# Reading a Helical Binder Against Ribosomal Protein L22

The target is 50S ribosomal protein L22 from the endosymbiont GvMRE of Glomus versiforme, a protein of the large ribosomal subunit. The sequence used here may be one domain of it.

Target sequence: MKKNSSSPANLIIRCRSLTISPQKMRPVVNLVRRKEIDYSLNTLRFLPQKGARILHKILQGAVKQVDKKPEKEKKNFYISQIRVDQGSIRKKLIIRAKGSANTLRQATSHLFLCLSPKEENK

The site poses a mixed chemical problem. Its helices offer greasy and aromatic side chains (P27, V28, L31, Y39, F46) beside polar ones (N42, T43), and a loop adds L47, P48 and Q49. Positively charged K35, R45 and R53 sit among them, and the whole chain is rich in lysine and arginine. A binder has to cover the greasy patches while living with that charge.

The starting design is a 90-residue minibinder made of helices.

Starting binder sequence: SDDWYLANKFYYYGGGYMKDRKFMEKSSLRLVERFHASGKKMSESELIELFKSTMRQIARENGLKYDEEKARKFIKAGKRLMEFLNYVSQ

In its modelled pose, helix 2 runs along P27, L31, K35, Y39 and the P48–Q49 loop, while helix 4 covers Y39, N42, T43 and F46. No binding measurement stands behind anything here: structures and outcomes alike are computed.

Each variant below is made from the best design so far and compared with it. Try to answer each problem before reading its solution.

## 1. E33R

Problem: E33 sits on helix 2 of the binder. Would you be able to tell me whether E33R damages the interface between this binder and the target?

Solution: Yes, binding likely suffers, and by a large margin. The starting design remains the best design so far. In it, E33 lies against the target's L31. For R33 the model gives no placement that can be trusted, so the new contacts are unknown. One plausible reason is charge: the replacement turns a negative side chain positive, facing a target that is already strongly basic.

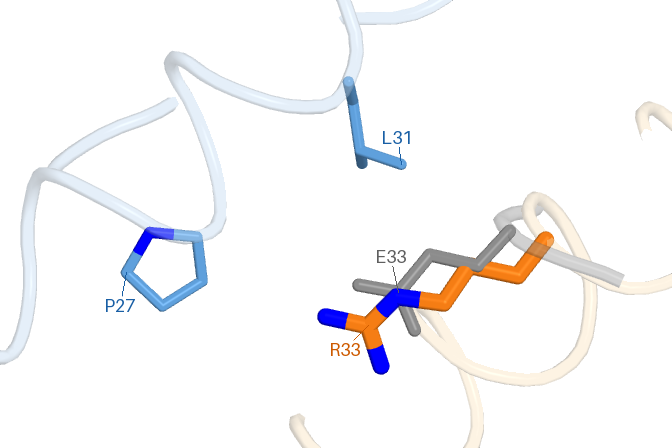
E33R on the binder, with target residues P27 and L31; the old side chain is gray, the new one orange and the target's residues blue. Throughout, dashed lines are the polar contacts of just the one model drawn; some don't hold up in repeat predictions, and the text doesn't count them.

## 2. S1D

Problem: S1 is the first residue of the binder, in a loop. Describe the predicted binding consequence of the S1D variant.

Solution: Decline. The starting design stays in place. S1 makes only marginal contact with the target's R45, and D1 does the same. A negative side chain near an arginine might be expected to help, yet the prediction goes the other way, and the contacts do not explain why.

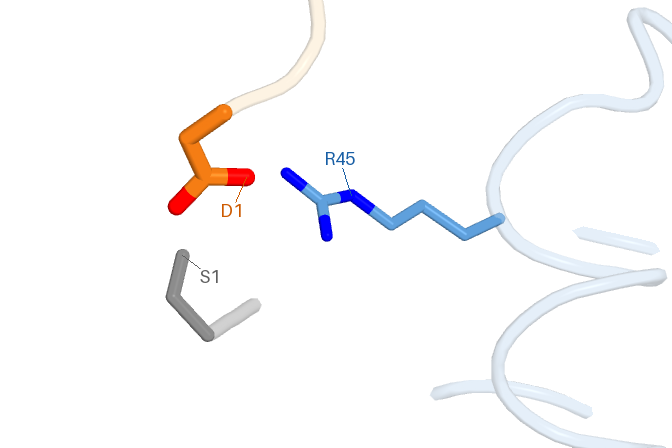
S1D at the start of the binder, with target residue R45.

## 3. F35K

Problem: F35 is on helix 2. Does F35K do anything to binding at all?

Solution: Yes, it is predicted to weaken it greatly, so the replacement is not kept. F35 only grazes the target's Y39, and K35 has no lasting contact with the target. So slight a lost contact seems too small to account for the whole drop. The change also swaps a greasy aromatic ring for a positive charge, which probably suits a basic target poorly.

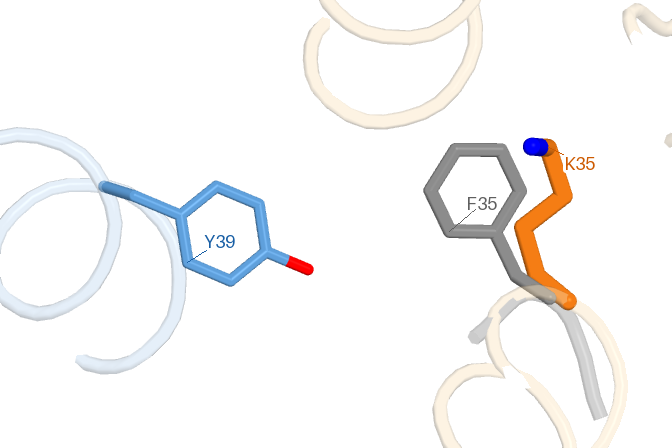
F35K on helix 2 of the binder, with target residue Y39.

## 4. E33D + F84L

Problem: Two replacements come together, E33D on helix 2 and F84L on helix 4. Is the E33D + F84L variant predicted to strengthen or weaken binding to the target?

Solution: Predicted to weaken it, by a wide margin; the starting design still leads. There, E33 meets the target's L31, and F84 spans Y39, N42, T43 and F46. Neither new side chain is placed reliably. D33 keeps the negative charge on a shorter side chain, while L84 gives up an aromatic ring that covers four target residues. Losing that ring may matter, but this pair cannot show which replacement is responsible.

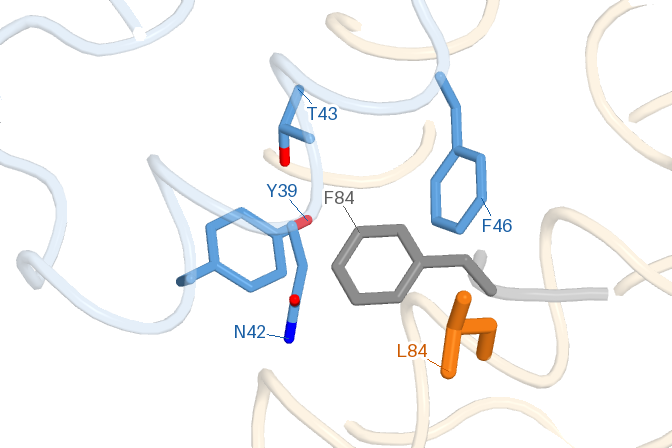
F84L on helix 4 of the binder, with target residues Y39, N42, T43 and F46.

## 5. S28Q + E33L

Problem: Both replacements are on helix 2. If you can, please tell me: with the S28Q + E33L variant, does the binder become less sticky toward the target?

Solution: Yes, much less sticky, according to the prediction, and the starting design is retained. Before the change, S28 rests on the target's P48 and E33 on L31. Afterwards the model is unsure where either side chain goes. Q28 is bulkier than serine and L33 has no charge, so either could plausibly disturb the fit. The two effects remain tangled.

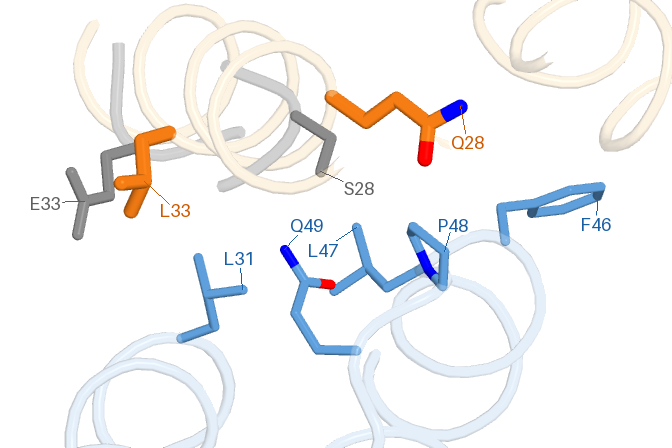
S28Q and E33L on helix 2 of the binder, with target residues L31, F46, L47, P48 and Q49.

## 6. E33V

Problem: Here position 33 changes alone, to a small greasy side chain. Would you be able to tell me whether E33V damages the interface between this binder and the target?

Solution: Yes, binding likely suffers, again heavily, and the variant is set aside. E33 lies firmly against the target's L31, whereas V33 scarcely reaches it, and the binder's whole pose shifts. Valine might look like a natural partner for leucine, but it is shorter than glutamate and uncharged. Losing the negative charge beside a basic target is a likely part of the cost.

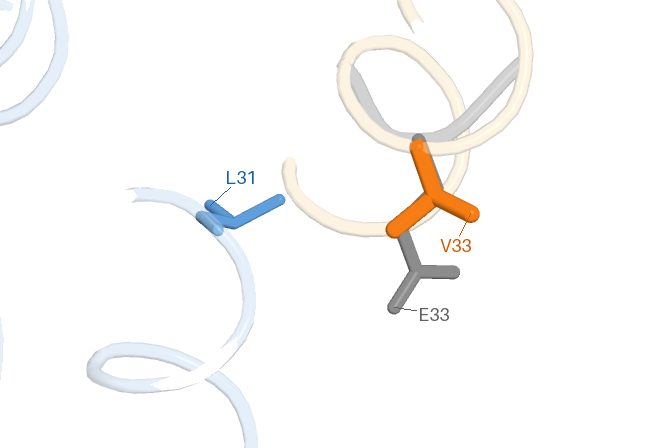
E33V on the binder, with target residue L31.

## 7. R80W

Problem: R80 is on helix 4. Describe the predicted binding consequence of the R80W variant.

Solution: Decline, and a large one; the starting design is still the one to beat. R80 packs against the target's F46, and so does W80. The binder's W4 even gains a contact with R45. On contacts alone this looks no poorer than before, so they do not explain the result. Tryptophan's rigid bulk may simply fit less well here than arginine's flexible chain.

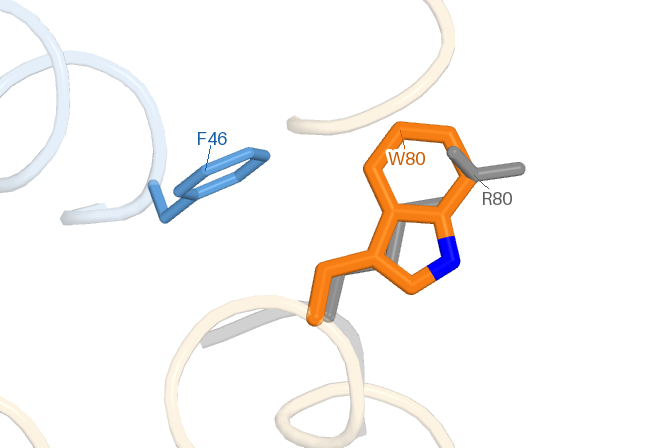
R80W on helix 4 of the binder, with target residue F46.

## 8. L6F + F10H

Problem: Both replacements fall on helix 1, L6F and F10H. Does L6F + F10H do anything to binding at all?

Solution: Yes, it is predicted to strengthen it. Both replacements are carried forward, and this variant becomes the best design so far. Neither position has a steady contact with the target, before or after, so the contacts at these sites do not explain the gain. An indirect effect through the binder's own structure is possible. Nor can the pair show whether F6, H10 or both are responsible.

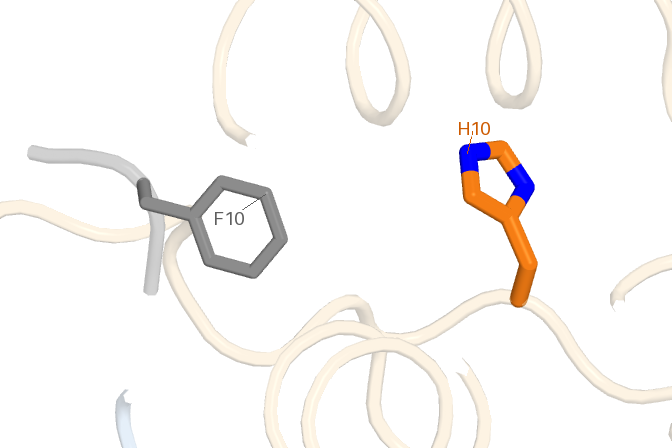
F10H on helix 1 of the binder, with no target residue close enough to be drawn.

## 9. F84L

Problem: F84L now appears by itself, on helix 4. Is the F84L variant predicted to strengthen or weaken binding to the target?

Solution: Predicted to weaken it, and severely; the design with F6 and H10 stays ahead. F84 covers Y39, N42, T43 and F46 of the target. L84 keeps the first three but loses F46, and the binder's W4 also lets go of P48. Leucine is greasy but smaller and has no ring, so it probably fills this patch less completely.

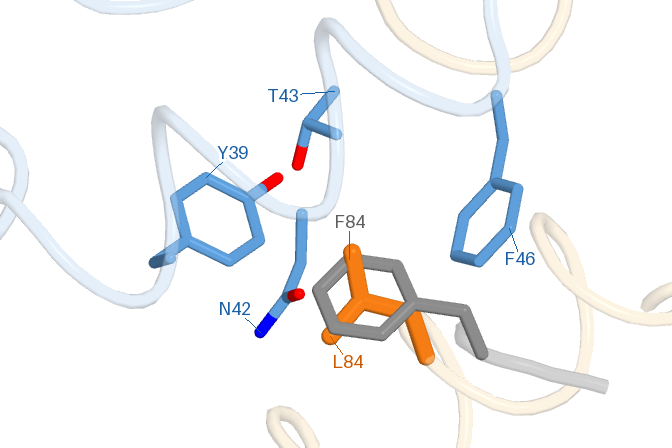
F84L on the binder, with target residues Y39, N42, T43 and F46.

## 10. L81F + V88E

Problem: Both replacements are on helix 4. If you can, please tell me: with the L81F + V88E variant, does the binder become less sticky toward the target?

Solution: Yes, far less sticky in the prediction, so the best design so far is unchanged. L81 packs on the target's F46, and F81 reaches L47 as well. V88 meets Y39, as does E88. Meanwhile, R80 loses its contact with F46. The larger ring at 81 may crowd its neighbour, but the pair leaves open which replacement does the harm.

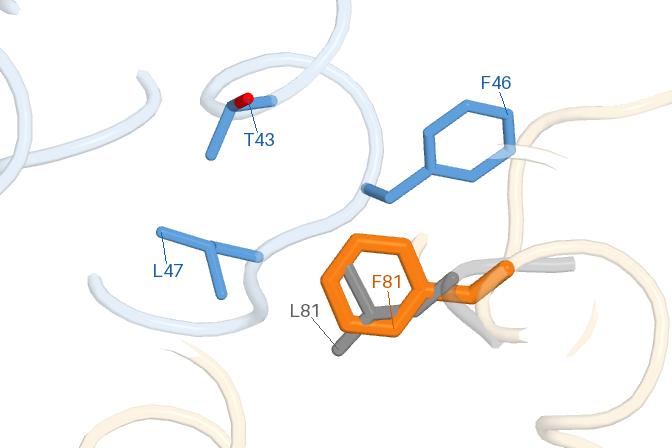
L81F on helix 4 of the binder, with target residues T43, F46 and L47.

## 11. V88L

Problem: Position 88, on helix 4, keeps a greasy side chain but gains some length. Would you be able to tell me whether V88L damages the interface between this binder and the target?

Solution: Yes, binding likely suffers, and the predicted loss is large despite the mild change. The variant is not kept. V88 packs on the target's Y39, and L88 still does, so the contacts do not reveal the cause. Leucine is bulkier than valine, and there may be little room to spare here.

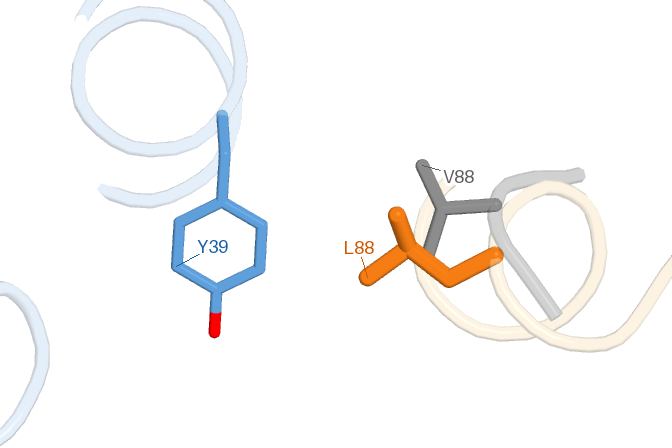
V88L on the binder, with target residue Y39.

## 12. K26Y + H36W

Problem: Two replacements on helix 2 each bring in a large aromatic side chain. Describe the predicted binding consequence of the K26Y + H36W variant.

Solution: Decline. The best design so far holds its place. Position 26 has no steady target contact with either residue. H36 packs on the target's L31, K35 and Y39, and hydrogen-bonds to Y39. W36 keeps only the packing on K35 and Y39. Losing the hydrogen bond is a reasonable suspect, though K26Y may contribute too.

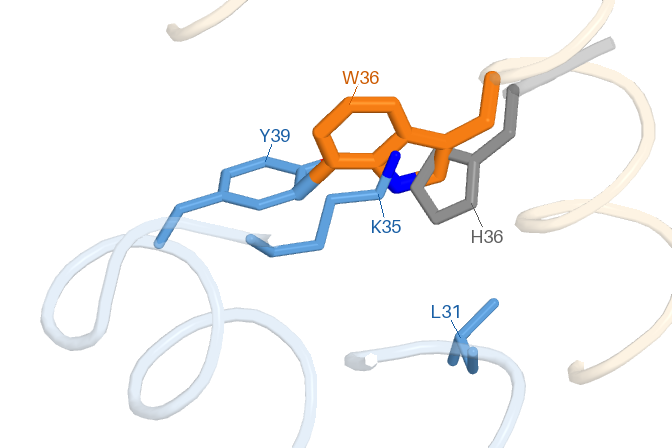
H36W on helix 2 of the binder, with target residues L31, K35 and Y39.

## 13. E33L + F84H

Problem: E33L is on helix 2 and F84H on helix 4. Does E33L + F84H do anything to binding at all?

Solution: Yes, the prediction is that it weakens it greatly, and neither replacement is kept. L33 stays on the target's L31, as E33 did. H84 still touches Y39, N42, T43 and F46, and even gains a hydrogen bond to T43. Elsewhere, the binder's H36 loses K35. Histidine keeps an aromatic ring but is more polar than phenylalanine, so the new bond may not repay the lost greasiness. E33L could share the blame.

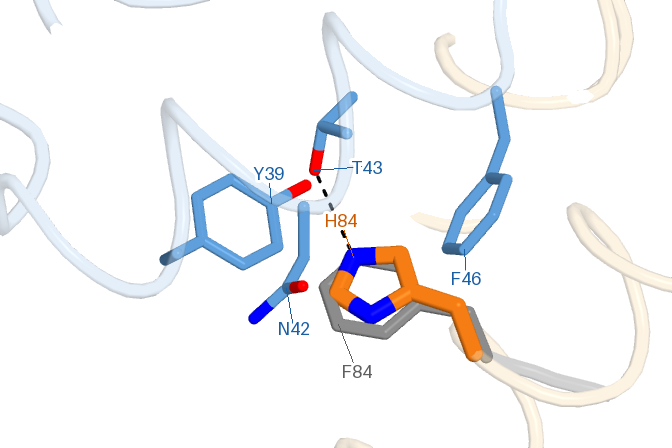
F84H on the binder, with target residues Y39, N42, T43 and F46.

## 14. E25K

Problem: E25 is on helix 2, and this replacement reverses its charge. Is the E25K variant predicted to strengthen or weaken binding to the target?

Solution: Predicted to weaken it, so E25 stays. The listed contacts do not change at all: both residues pack on the target's P48 and Q49, and both hydrogen-bond to Q49 through their own backbone. What differs is the side chain's charge. Another positive group facing a basic target is probably unwelcome.

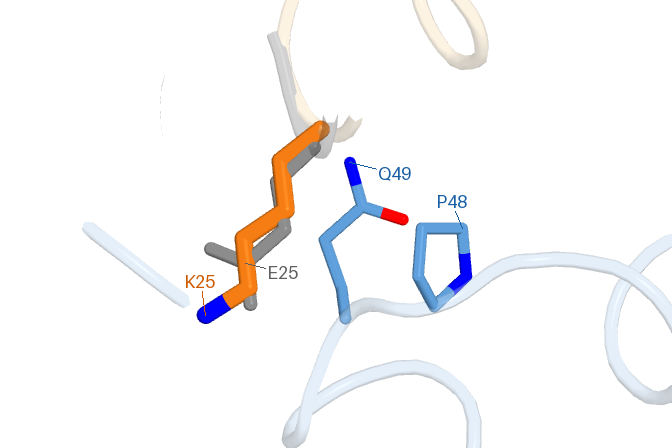
E25K on the binder, with target residues P48 and Q49.

## 15. E33S + L81F

Problem: E33S shortens a side chain on helix 2, and L81F enlarges one on helix 4. If you can, please tell me: with the E33S + L81F variant, does the binder become less sticky toward the target?

Solution: Yes, much less sticky by prediction; the best design so far stands. S33 hardly reaches the target's L31, where E33 packed well. F81 keeps F46 and adds T43, but the pose shifts and other binder residues lose ground: W4 leaves P48, R80 leaves F46 and F84 leaves T43. The small, uncharged serine is a poor stand-in for glutamate, though F81 may also disturb the packing.

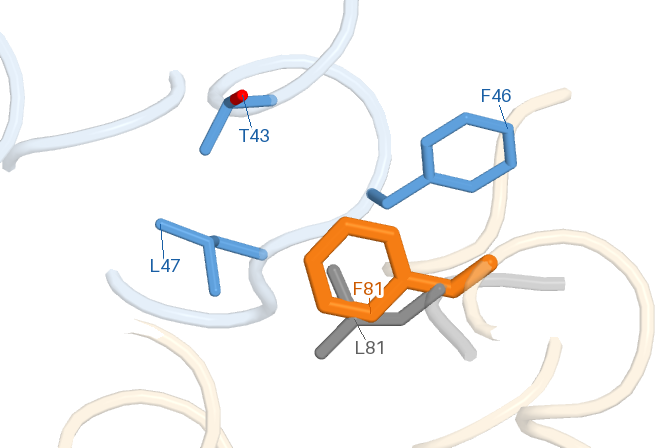
L81F on the binder, with target residues T43, F46 and L47.

## 16. H36Q

Problem: Position 36 on helix 2 changes alone, from a ring to a flexible amide. Would you be able to tell me whether H36Q damages the interface between this binder and the target?

Solution: No, it likely benefits binding. H36Q is carried forward, joining L6F and F10H in the new best design so far. H36 packs on the target's L31, K35 and Y39 and hydrogen-bonds to Y39. Q36 gives up that packing, keeps the bond to Y39 and adds one from its side chain to the backbone of L31. The second hydrogen bond plausibly outweighs the lost packing.

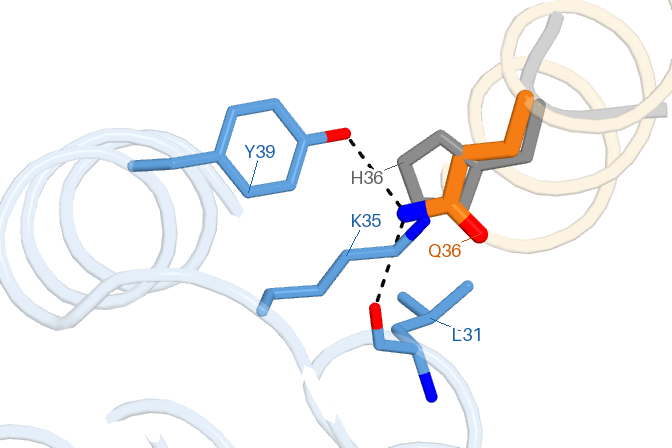
H36Q on helix 2 of the binder, with target residues L31, K35 and Y39.

## 17. K9A + E25R

Problem: K9A removes a charge from helix 1, while E25R reverses one on helix 2. Describe the predicted binding consequence of the K9A + E25R variant.

Solution: Decline. The design with Q36 remains the best so far. Position 9 has no steady target contact before or after. R25 keeps E25's packing on P48 and Q49 and its backbone hydrogen bond to Q49. The binder's F6 gains F46, and R21 no longer sits close to the target's like-charged R53, yet the outcome is still worse. The added positive charge at 25 is a likely cause, though K9A is not ruled out.

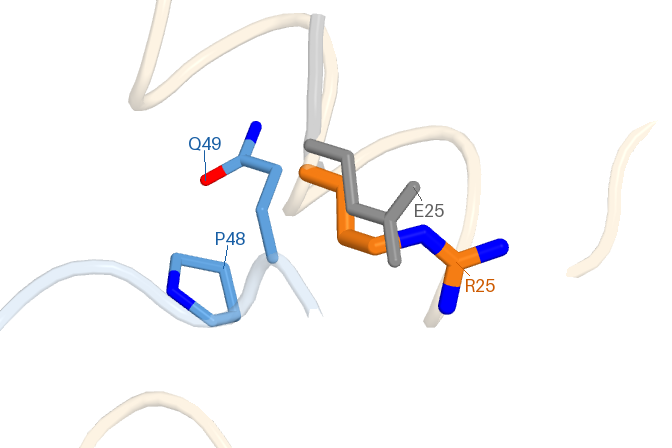
E25R on the binder, with target residues P48 and Q49.

## 18. E25K + L29E

Problem: Both replacements are on helix 2, one reversing a charge and the other putting a charge where leucine was. Does E25K + L29E do anything to binding at all?

Solution: Yes, it is predicted to weaken it greatly, and the best design so far is kept. E25 packs on the target's P48 and Q49, and L29 on P27 and L31. The model cannot place K25 or E29 with confidence. A charged side chain is a poor match for greasy P27 and L31, so L29E probably adds to the damage, but it is never tested apart from E25K.

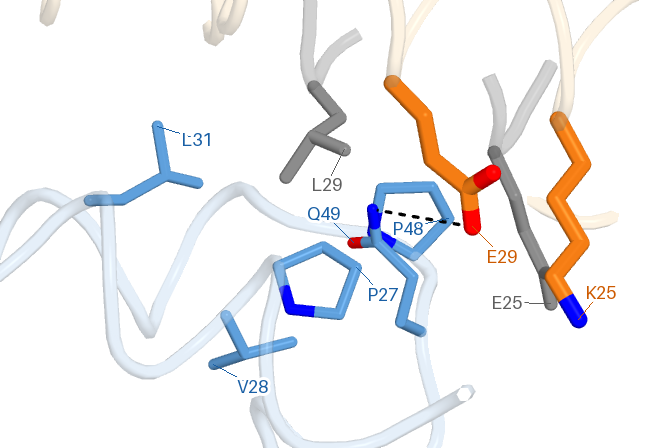
L29E and E25K on the binder, with target residues P27, V28, L31, P48 and Q49.

## 19. R21E + Q36L

Problem: On helix 2, R21E reverses a charge and Q36L replaces an amide with a greasy side chain. Is the R21E + Q36L variant predicted to strengthen or weaken binding to the target?

Solution: Predicted to weaken it, by a large margin, so neither replacement is adopted. R21 sits near the target's R53, and like charges repel, so R21E might seem attractive. Q36, however, hydrogen-bonds to Y39 and to the backbone of L31, and leucine's side chain can do neither. That loss may dominate, but the new pose is too uncertain to settle it.

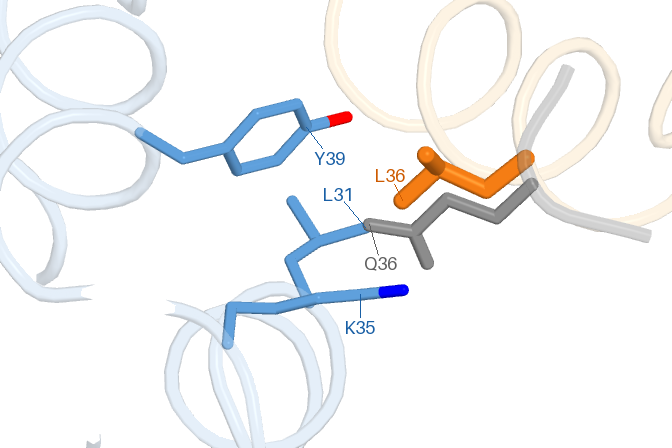
Q36L on the binder, with target residues L31, K35 and Y39.

## The final design

The overall best is the variant carrying L6F, F10H and H36Q. It is predicted to bind far better than the starting design, and its modelled interface is confident. Whether it binds in reality is unknown.

Final binder sequence: SDDWYFANKHYYYGGGYMKDRKFMEKSSLRLVERFQASGKKMSESELIELFKSTMRQIARENGLKYDEEKARKFIKAGKRLMEFLNYVSQ

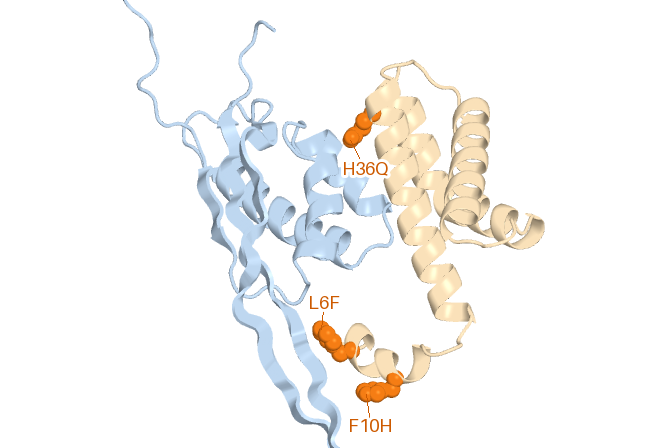
The whole final complex, with the target pale blue, the binder pale orange and the side chains that differ from the start shown as orange spheres.

## What this target wants from a binder

The predictions favor a two-helix interface. On helix 4, position 84 wants a large, greasy aromatic ring over Y39, N42, T43 and F46: leucine alone does badly, and histidine does badly alongside E33L. Position 88 favors compact valine against Y39, since even leucine is costly. L81 and R80 share F46. Tryptophan at 80 is disfavored, and phenylalanine at 81 fails in both pairings, though never tested alone.

On helix 2, glutamate is favored at 33. Arginine and valine each fail alone there, while aspartate, leucine and serine fail only in company. Glutamate also looks best at 25, beside P48 and Q49, where lysine alone is worse. Position 29 probably needs a greasy side chain for P27 and L31. Position 36 favors a side chain that can hydrogen-bond to Y39 and the backbone of L31, and glutamine is the best tried.

Avoid adding positive charge against this basic surface, and avoid trading a well-fitted side chain for a bulkier one merely to gain contacts. Some questions stay open: the benefit from helix 1 has no visible contact behind it, and the closeness of R21 to R53 has no clean test. An unchanged contact list is no promise of unchanged predicted binding.